Scientist: The target is an archease domain-containing protein from unclassified Acidobacteriota: MSHPPYEILEHTADVGLKAYGQTLPELFANAARGMIALALEPPVVSEVEPQEVRPSQSCPLSARGEDLEELLVHFLSEILYALDAEGWYFSEFRIGTLKPTAIEAEGWGERSERSERRRVAVKAVTYHQVSVEQTATGWEAVVYFDI

The starting minibinder is: GYSRFELLSMLSKAEKIMEENRKGMSREKFEEAERILREVIAATPDNPFFRDQGEDVLEKLNQ

The two are predicted to dock like this:
């Protein structure tokens, strides 16, 4: 039994997300929600105030791409930029328009003070094996992130 | 300078080259991807988000 002197093992510092939607706008919104869940720690739910707090601040989110896969990567990257560079924590996404090569949307939530910012676990949205496909019941997407 | 869209397009182009050539990359394709990534890095000295992404993708290209 022989072995090579060494082997390069493929590093898997990625995490993948599969998202679904009955429509393309719903798919993009659900992909955004999935990325947020991966990128941010869930809130601590030890004691829930009876008062419901709705988000009061919005951030415009627009992106362009040559196809749906590039559009999705760019859309998610704009959201990641808002989280990482601008301290946004979104709880809701509203898709305004979505064309094959462009999206206009809004993220709703709050913008944190620098001292209160949580760690953002996702470093980048990647092109690795990205797909956006129509199915019999709607739409599916797969996207990977660097951690 | 470049807009965020242009920077994302440049990163996407470099990553597409890498994805399309996973089984083997010519010197020409390597140099094209490297040039794009170095341009992103050079264009964003005061934007850590894009600079760091450019550097990370460049590191992957060299592996």

Colleague: All the structures and binding outcomes here are computed predictions, not measurements.

Scientist: What does Ser12 to Thr do in the binder's first helix?

Colleague: It ranks worse. Threonine keeps serine's hydrogen bond to the target's His74, but rests against Val73 and His74 instead of Glu70 and Tyr127. The binder's Leu8 also loses hold of His74, so the added methyl may shift the helix.

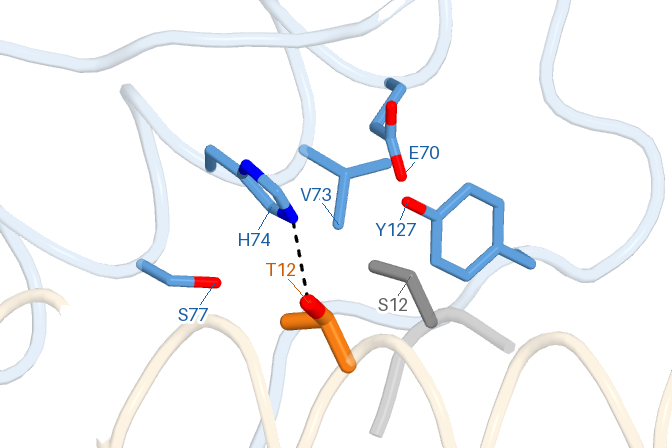
Ser12 to Thr near target Glu70, Val73, His74 and Tyr127, with the old side chain gray, the new one orange and target residues blue. Dashes in these pictures mark polar contacts in a single prediction; only those that persist from model to model count as bonds in the text.

Scientist: And Phe5 to Asp, earlier in that helix?

Colleague: That is predicted to be harmful. The ring's contact with the target's Arg64 disappears, and aspartate puts a negative charge near the target's Glu78, which probably repels it.

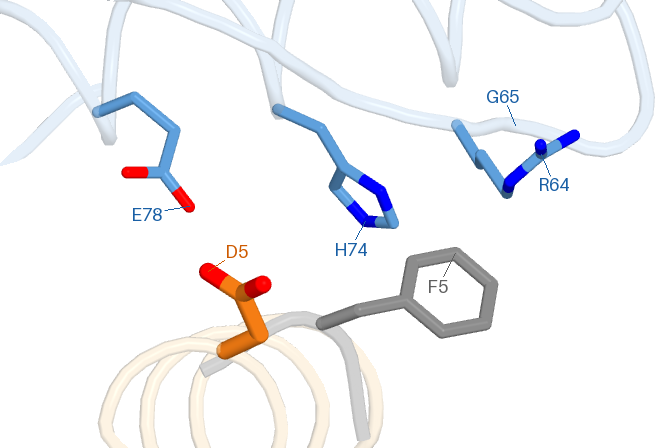
Phe5 to Asp, with target Arg64, His74 and Glu78.

Scientist: How does its neighbor fare, with Arg4 to Trp?

Colleague: The candidate is predicted to bind far worse. Arginine forms a salt bridge with the target's Glu78 and lies against Tyr81. Tryptophan is bulky and cannot supply that charge, which may be why the binder has no reliable placement.

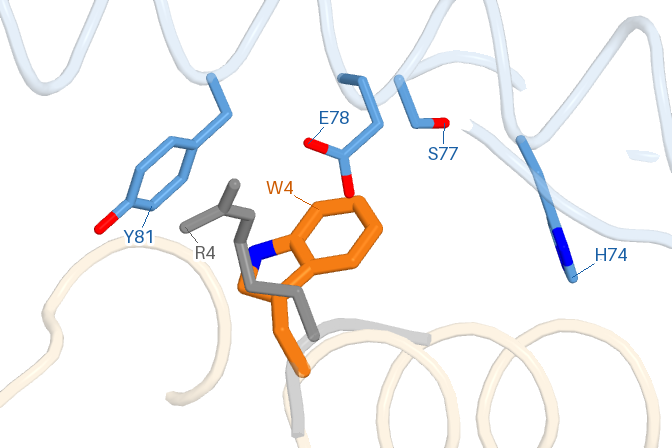
Arg4 to Trp laid onto the earlier design's pose, with target Glu78 and Tyr81.

Scientist: What about Glu15 to Ile, further along the helix?

Colleague: It ranks far worse. Glutamate leans on the target's Tyr127, whereas isoleucine only grazes Ala124 and Val125. The binder's Leu8 and Ser12 both lose their hydrogen bonds to the target's His74. A side chain that branches so near the backbone may fit poorly here.

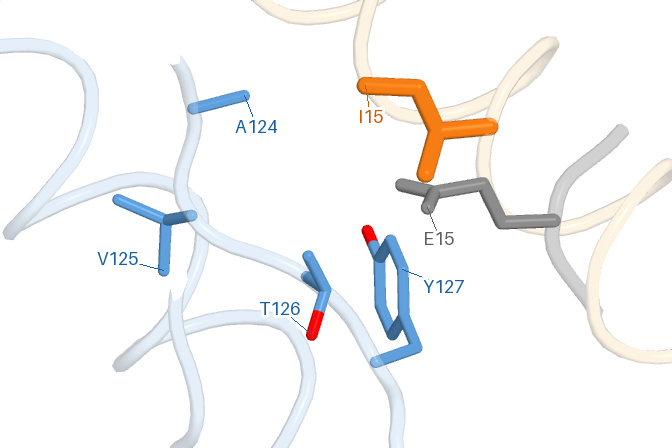
Glu15 to Ile beside target Ala124, Val125 and Tyr127.

Scientist: Next door, what comes of Lys16 to Val?

Colleague: This one is predicted to bind worse. Valine still touches the target's Tyr127, but lysine's salt bridge to the target's Glu70 is gone. No other contact changes, which suggests that the charge pair matters.

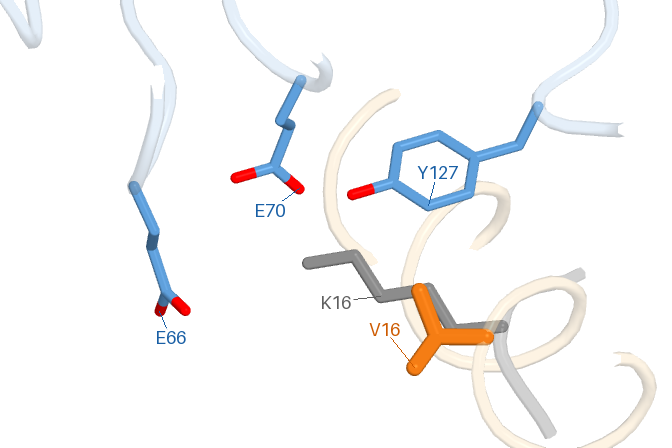
Lys16 to Val, with target Glu66, Glu70 and Tyr127.

Scientist: In the binder's third helix, how does Phe50 to Asn do?

Colleague: It ranks far worse. Phenylalanine meets the target's Tyr81, and with asparagine the binding arrangement becomes uncertain. A small polar amide is probably a poor substitute for one aromatic ring lying against another.

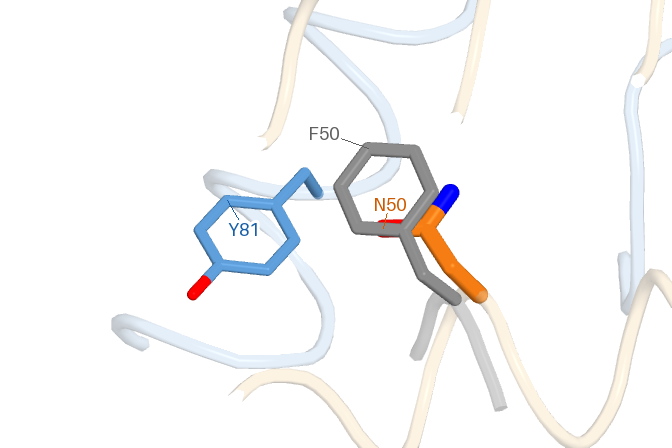
Phe50 to Asn beside target Tyr81.

Scientist: And the adjacent Phe49 to Val?

Colleague: The edit is predicted to be very harmful. Phenylalanine spans Leu80, Tyr81 and Asp84 on a target helix, and the valine candidate cannot be placed with confidence. Valine is hydrophobic too, so size and reach seem to count.

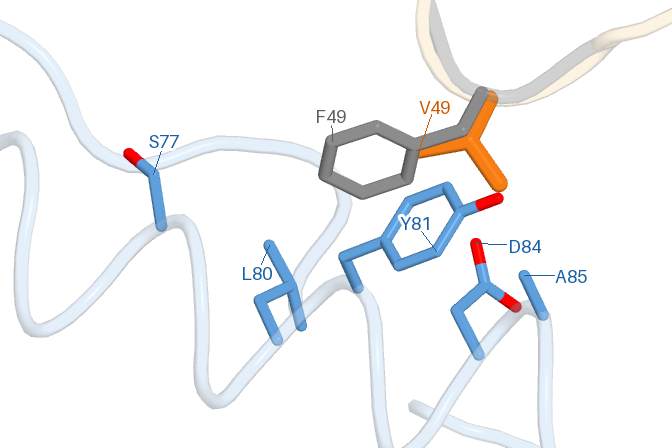
Phe49 to Val, with target Leu80, Tyr81 and Asp84.

Scientist: What happens with Asp56 to Glu, also in the third helix?

Colleague: It ranks worse. Aspartate has no consistent contact with the target, while the longer glutamate reaches the target's Asp146. That new contact brings two negative charges together, probably at a cost.

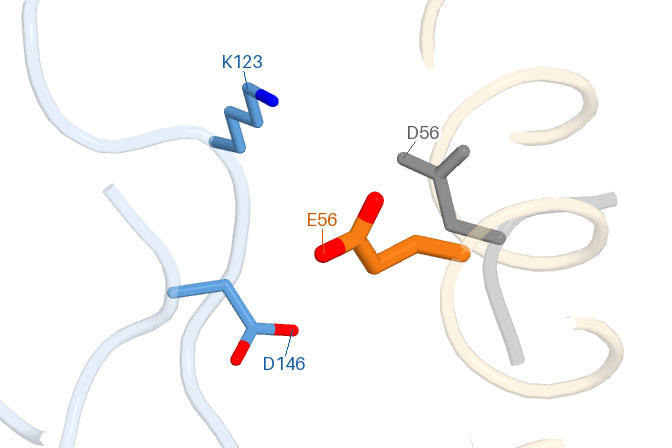
Asp56 to Glu near target Lys123 and Asp146.

Scientist: Back in the first helix, what about Ser9 to Arg?

Colleague: Predicted binding is far worse. Serine only brushes the target's Glu70 and His74. Arginine could in principle pair with that glutamate, but no dependable arrangement emerges. Crowding is possible, though the contacts don't establish it.

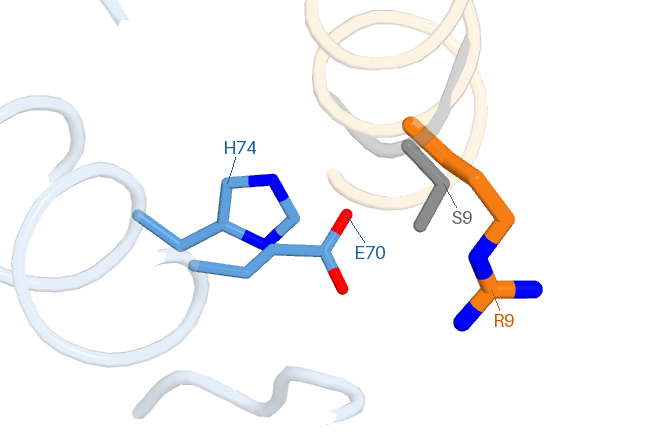
Ser9 to Arg, with target Glu70 and His74.

Scientist: How does Phe5 to Ile turn out?

Colleague: It ranks far worse, and the binder's position is uncertain. Since both aspartate and isoleucine fall short here, the target's Arg64 may prefer a flat aromatic ring to lie against.

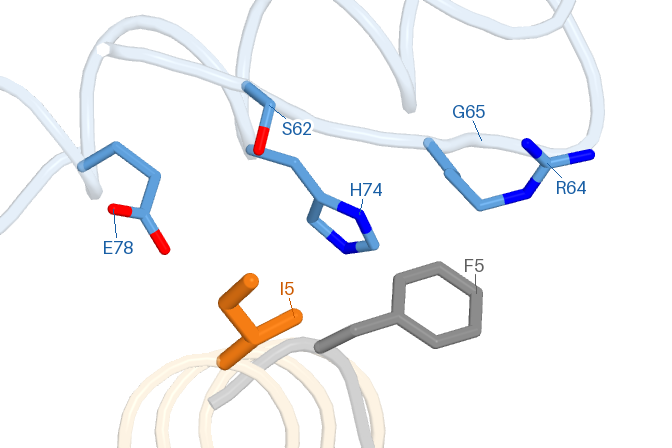
Phe5 to Ile beside target Arg64, His74 and Glu78.

Scientist: What does Arg4 to Lys do?

Colleague: It is predicted to bind far worse. Lysine keeps both the salt bridge to the target's Glu78 and the contact with Tyr81. The binder's Leu8 loses the target's His74, while new contacts form with the target's Tyr127 and Lys123. Arginine's broad, flat tip may matter, but these contacts don't explain so large a drop.

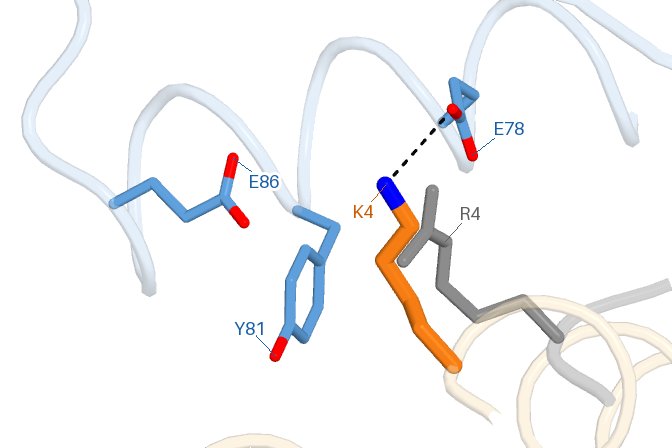
Arg4 to Lys, with target Glu78, Tyr81 and Glu86.

Scientist: And Glu19 to Asn, late in the first helix?

Colleague: That ranks far worse. Glutamate skims the target loop of Tyr127, His128 and Gln129, while asparagine settles against Tyr127. Hydrogen bonds appear elsewhere, and the binder's Leu8 parts from the target's His74. These mixed changes leave the cause unclear.

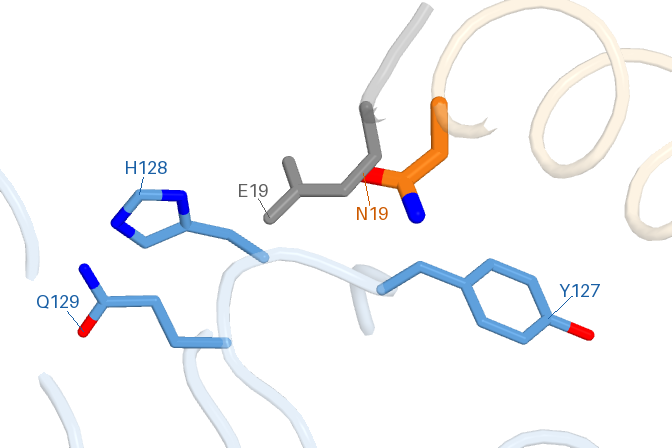
Glu19 to Asn near target Tyr127, His128 and Gln129.

Scientist: What about Glu19 to Ser?

Colleague: Serine is predicted to be very harmful too, and leaves the complex poorly defined. Both replacements are shorter and neutral, so glutamate's length or charge may contribute more than its light contact with the loop suggests.

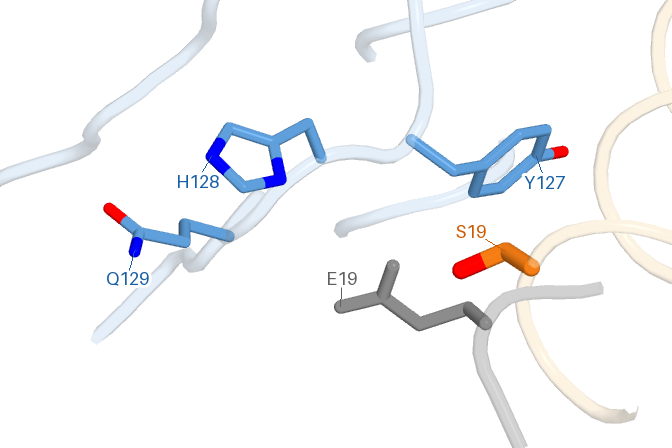
Glu19 to Ser, with target Tyr127, His128 and Gln129.

Scientist: How does Lys16 to Met fare?

Colleague: It ranks far worse, with no trustworthy placement. Methionine has much of lysine's length but cannot form a salt bridge with the target's Glu70. As with valine, the missing charge is a likely cause.

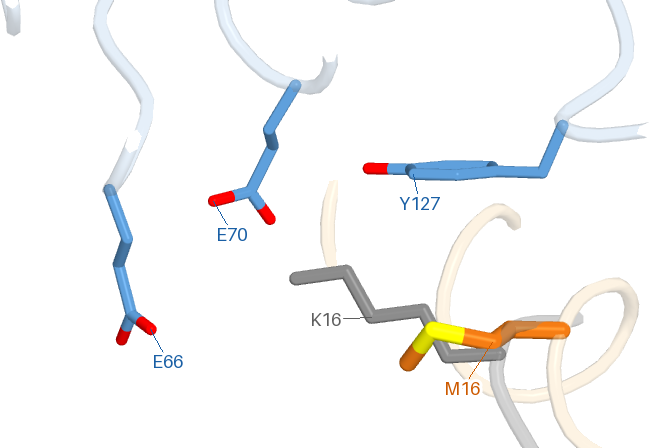
Lys16 to Met beside target Glu66, Glu70 and Tyr127.

Scientist: And Glu15 to Leu?

Colleague: It is predicted to be harmless, ranking about the same, and is not kept. Leucine only grazes the target's Ala124, Val125 and Tyr127, but the binder's Ser12 and Glu19 gain contacts with that tyrosine, perhaps compensating. Leucine also suits a helix better than isoleucine does. The binder's Leu8 loses the target's His74 here too, so that loss alone cannot explain the earlier drops.

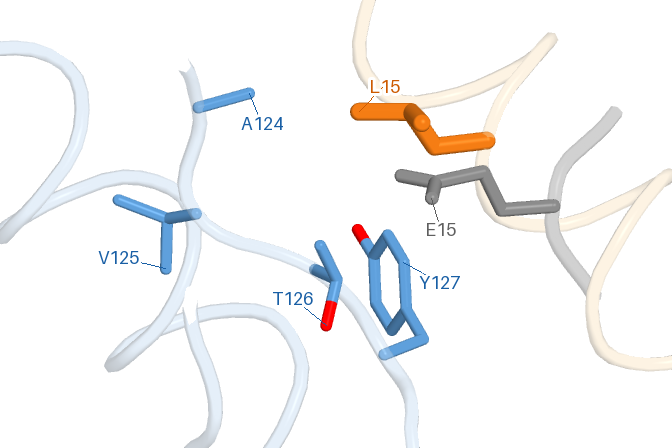
Glu15 to Leu, with target Ala124, Val125 and Tyr127.

Scientist: Near the end of the third helix, what does Lys60 to Tyr do?

Colleague: It ranks worse, leaving the starting sequence as the best design so far. Lysine forms a salt bridge with the target's Asp146, while tyrosine finds no lasting partner. That acidic spot appears to favor a positive charge.

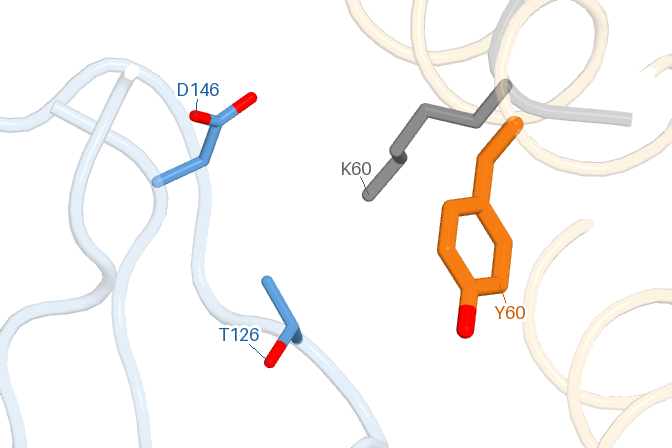
Lys60 to Tyr near target Thr126 and Asp146.

Scientist: What about Leu8 to Phe, in the first helix?

Colleague: This candidate is predicted to bind far better and becomes the best design so far. Like leucine, phenylalanine lies against the target's His74, Ser77 and Glu78, with its backbone hydrogen-bonded to His74. The partners are unchanged, so they don't explain the gain, but the larger ring may cover this stretch of helix more fully.

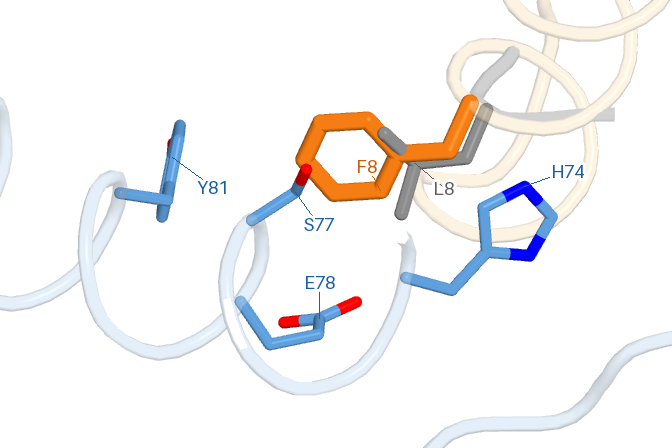
Leu8 to Phe, with target His74, Ser77, Glu78 and Tyr81.

Scientist: With Phe8 carried forward, how does Glu15 to Gln do?

Colleague: It ranks better, and the edit is kept. In the Phe8 design, glutamate touches the target's Tyr127 and hydrogen-bonds to its backbone. Glutamine keeps the touch without that bond, while the binder's Ser12 gains a hydrogen bond to the same tyrosine. A neutral side chain of similar shape may sit more comfortably against this loop.

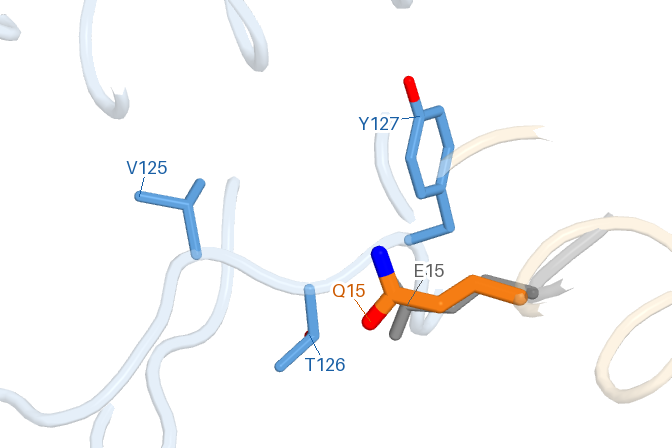
Glu15 to Gln beside target Val125, Thr126 and Tyr127.

Scientist: On that design, what comes of Phe8 to Asn?

Colleague: It is predicted to bind worse, so phenylalanine stays. Asparagine retains the backbone hydrogen bond and contact with the target's His74, but no longer reaches Ser77 or Glu78. Polar contacts are both gained and lost elsewhere. The result fits the idea that this position needs a broad side chain.

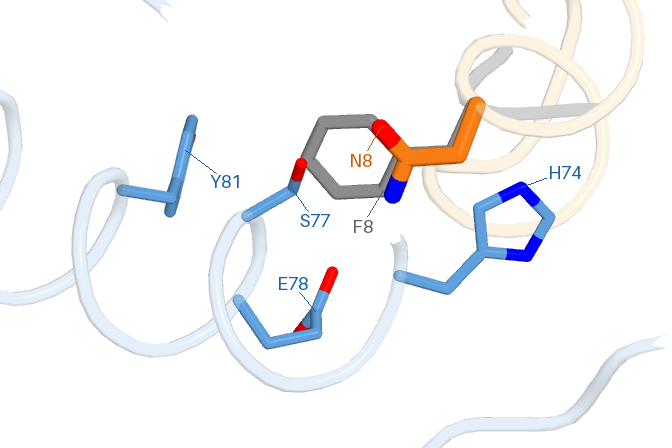
Phe8 to Asn, with target His74, Ser77 and Glu78.

Scientist: Which design is best overall?

Colleague: The one combining Leu8 to Phe with Glu15 to Gln. It is predicted to bind far better than the start, with a confidently modelled interface: GYSRFELFSMLSKAQKIMEENRKGMSREKFEEAERILREVIAATPDNPFFRDQGEDVLEKLNQ

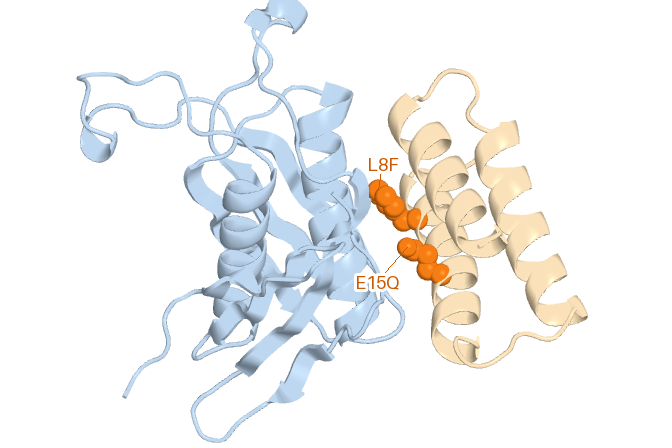
The final complex, with the target pale blue, the binder pale orange, and the changed side chains Phe8 and Gln15 as orange spheres.

Scientist: So what does this target want from a binder?

Colleague: The predictions favor aromatic rings along the target helix running through His74 and Tyr81, supplied by the binder's Phe8, Phe49 and Phe50, plus Phe5 against the target's Arg64. They also favor positive partners for the target's acids: binder Arg4 for Glu78, Lys16 for Glu70 and Lys60 for Asp146. At position 4, even lysine is no substitute.

Near the target's Tyr127 loop, the preferred binder residues are polar: a small Ser12, a neutral Gln15 and a long, acidic Glu19. The predictions argue against shrinking the rings, removing the salt bridges, or bringing acids close to the target's Glu78 and Asp146. They also disfavor arginine at binder position 9, and side chains that branch next to the backbone at positions 12 and 15.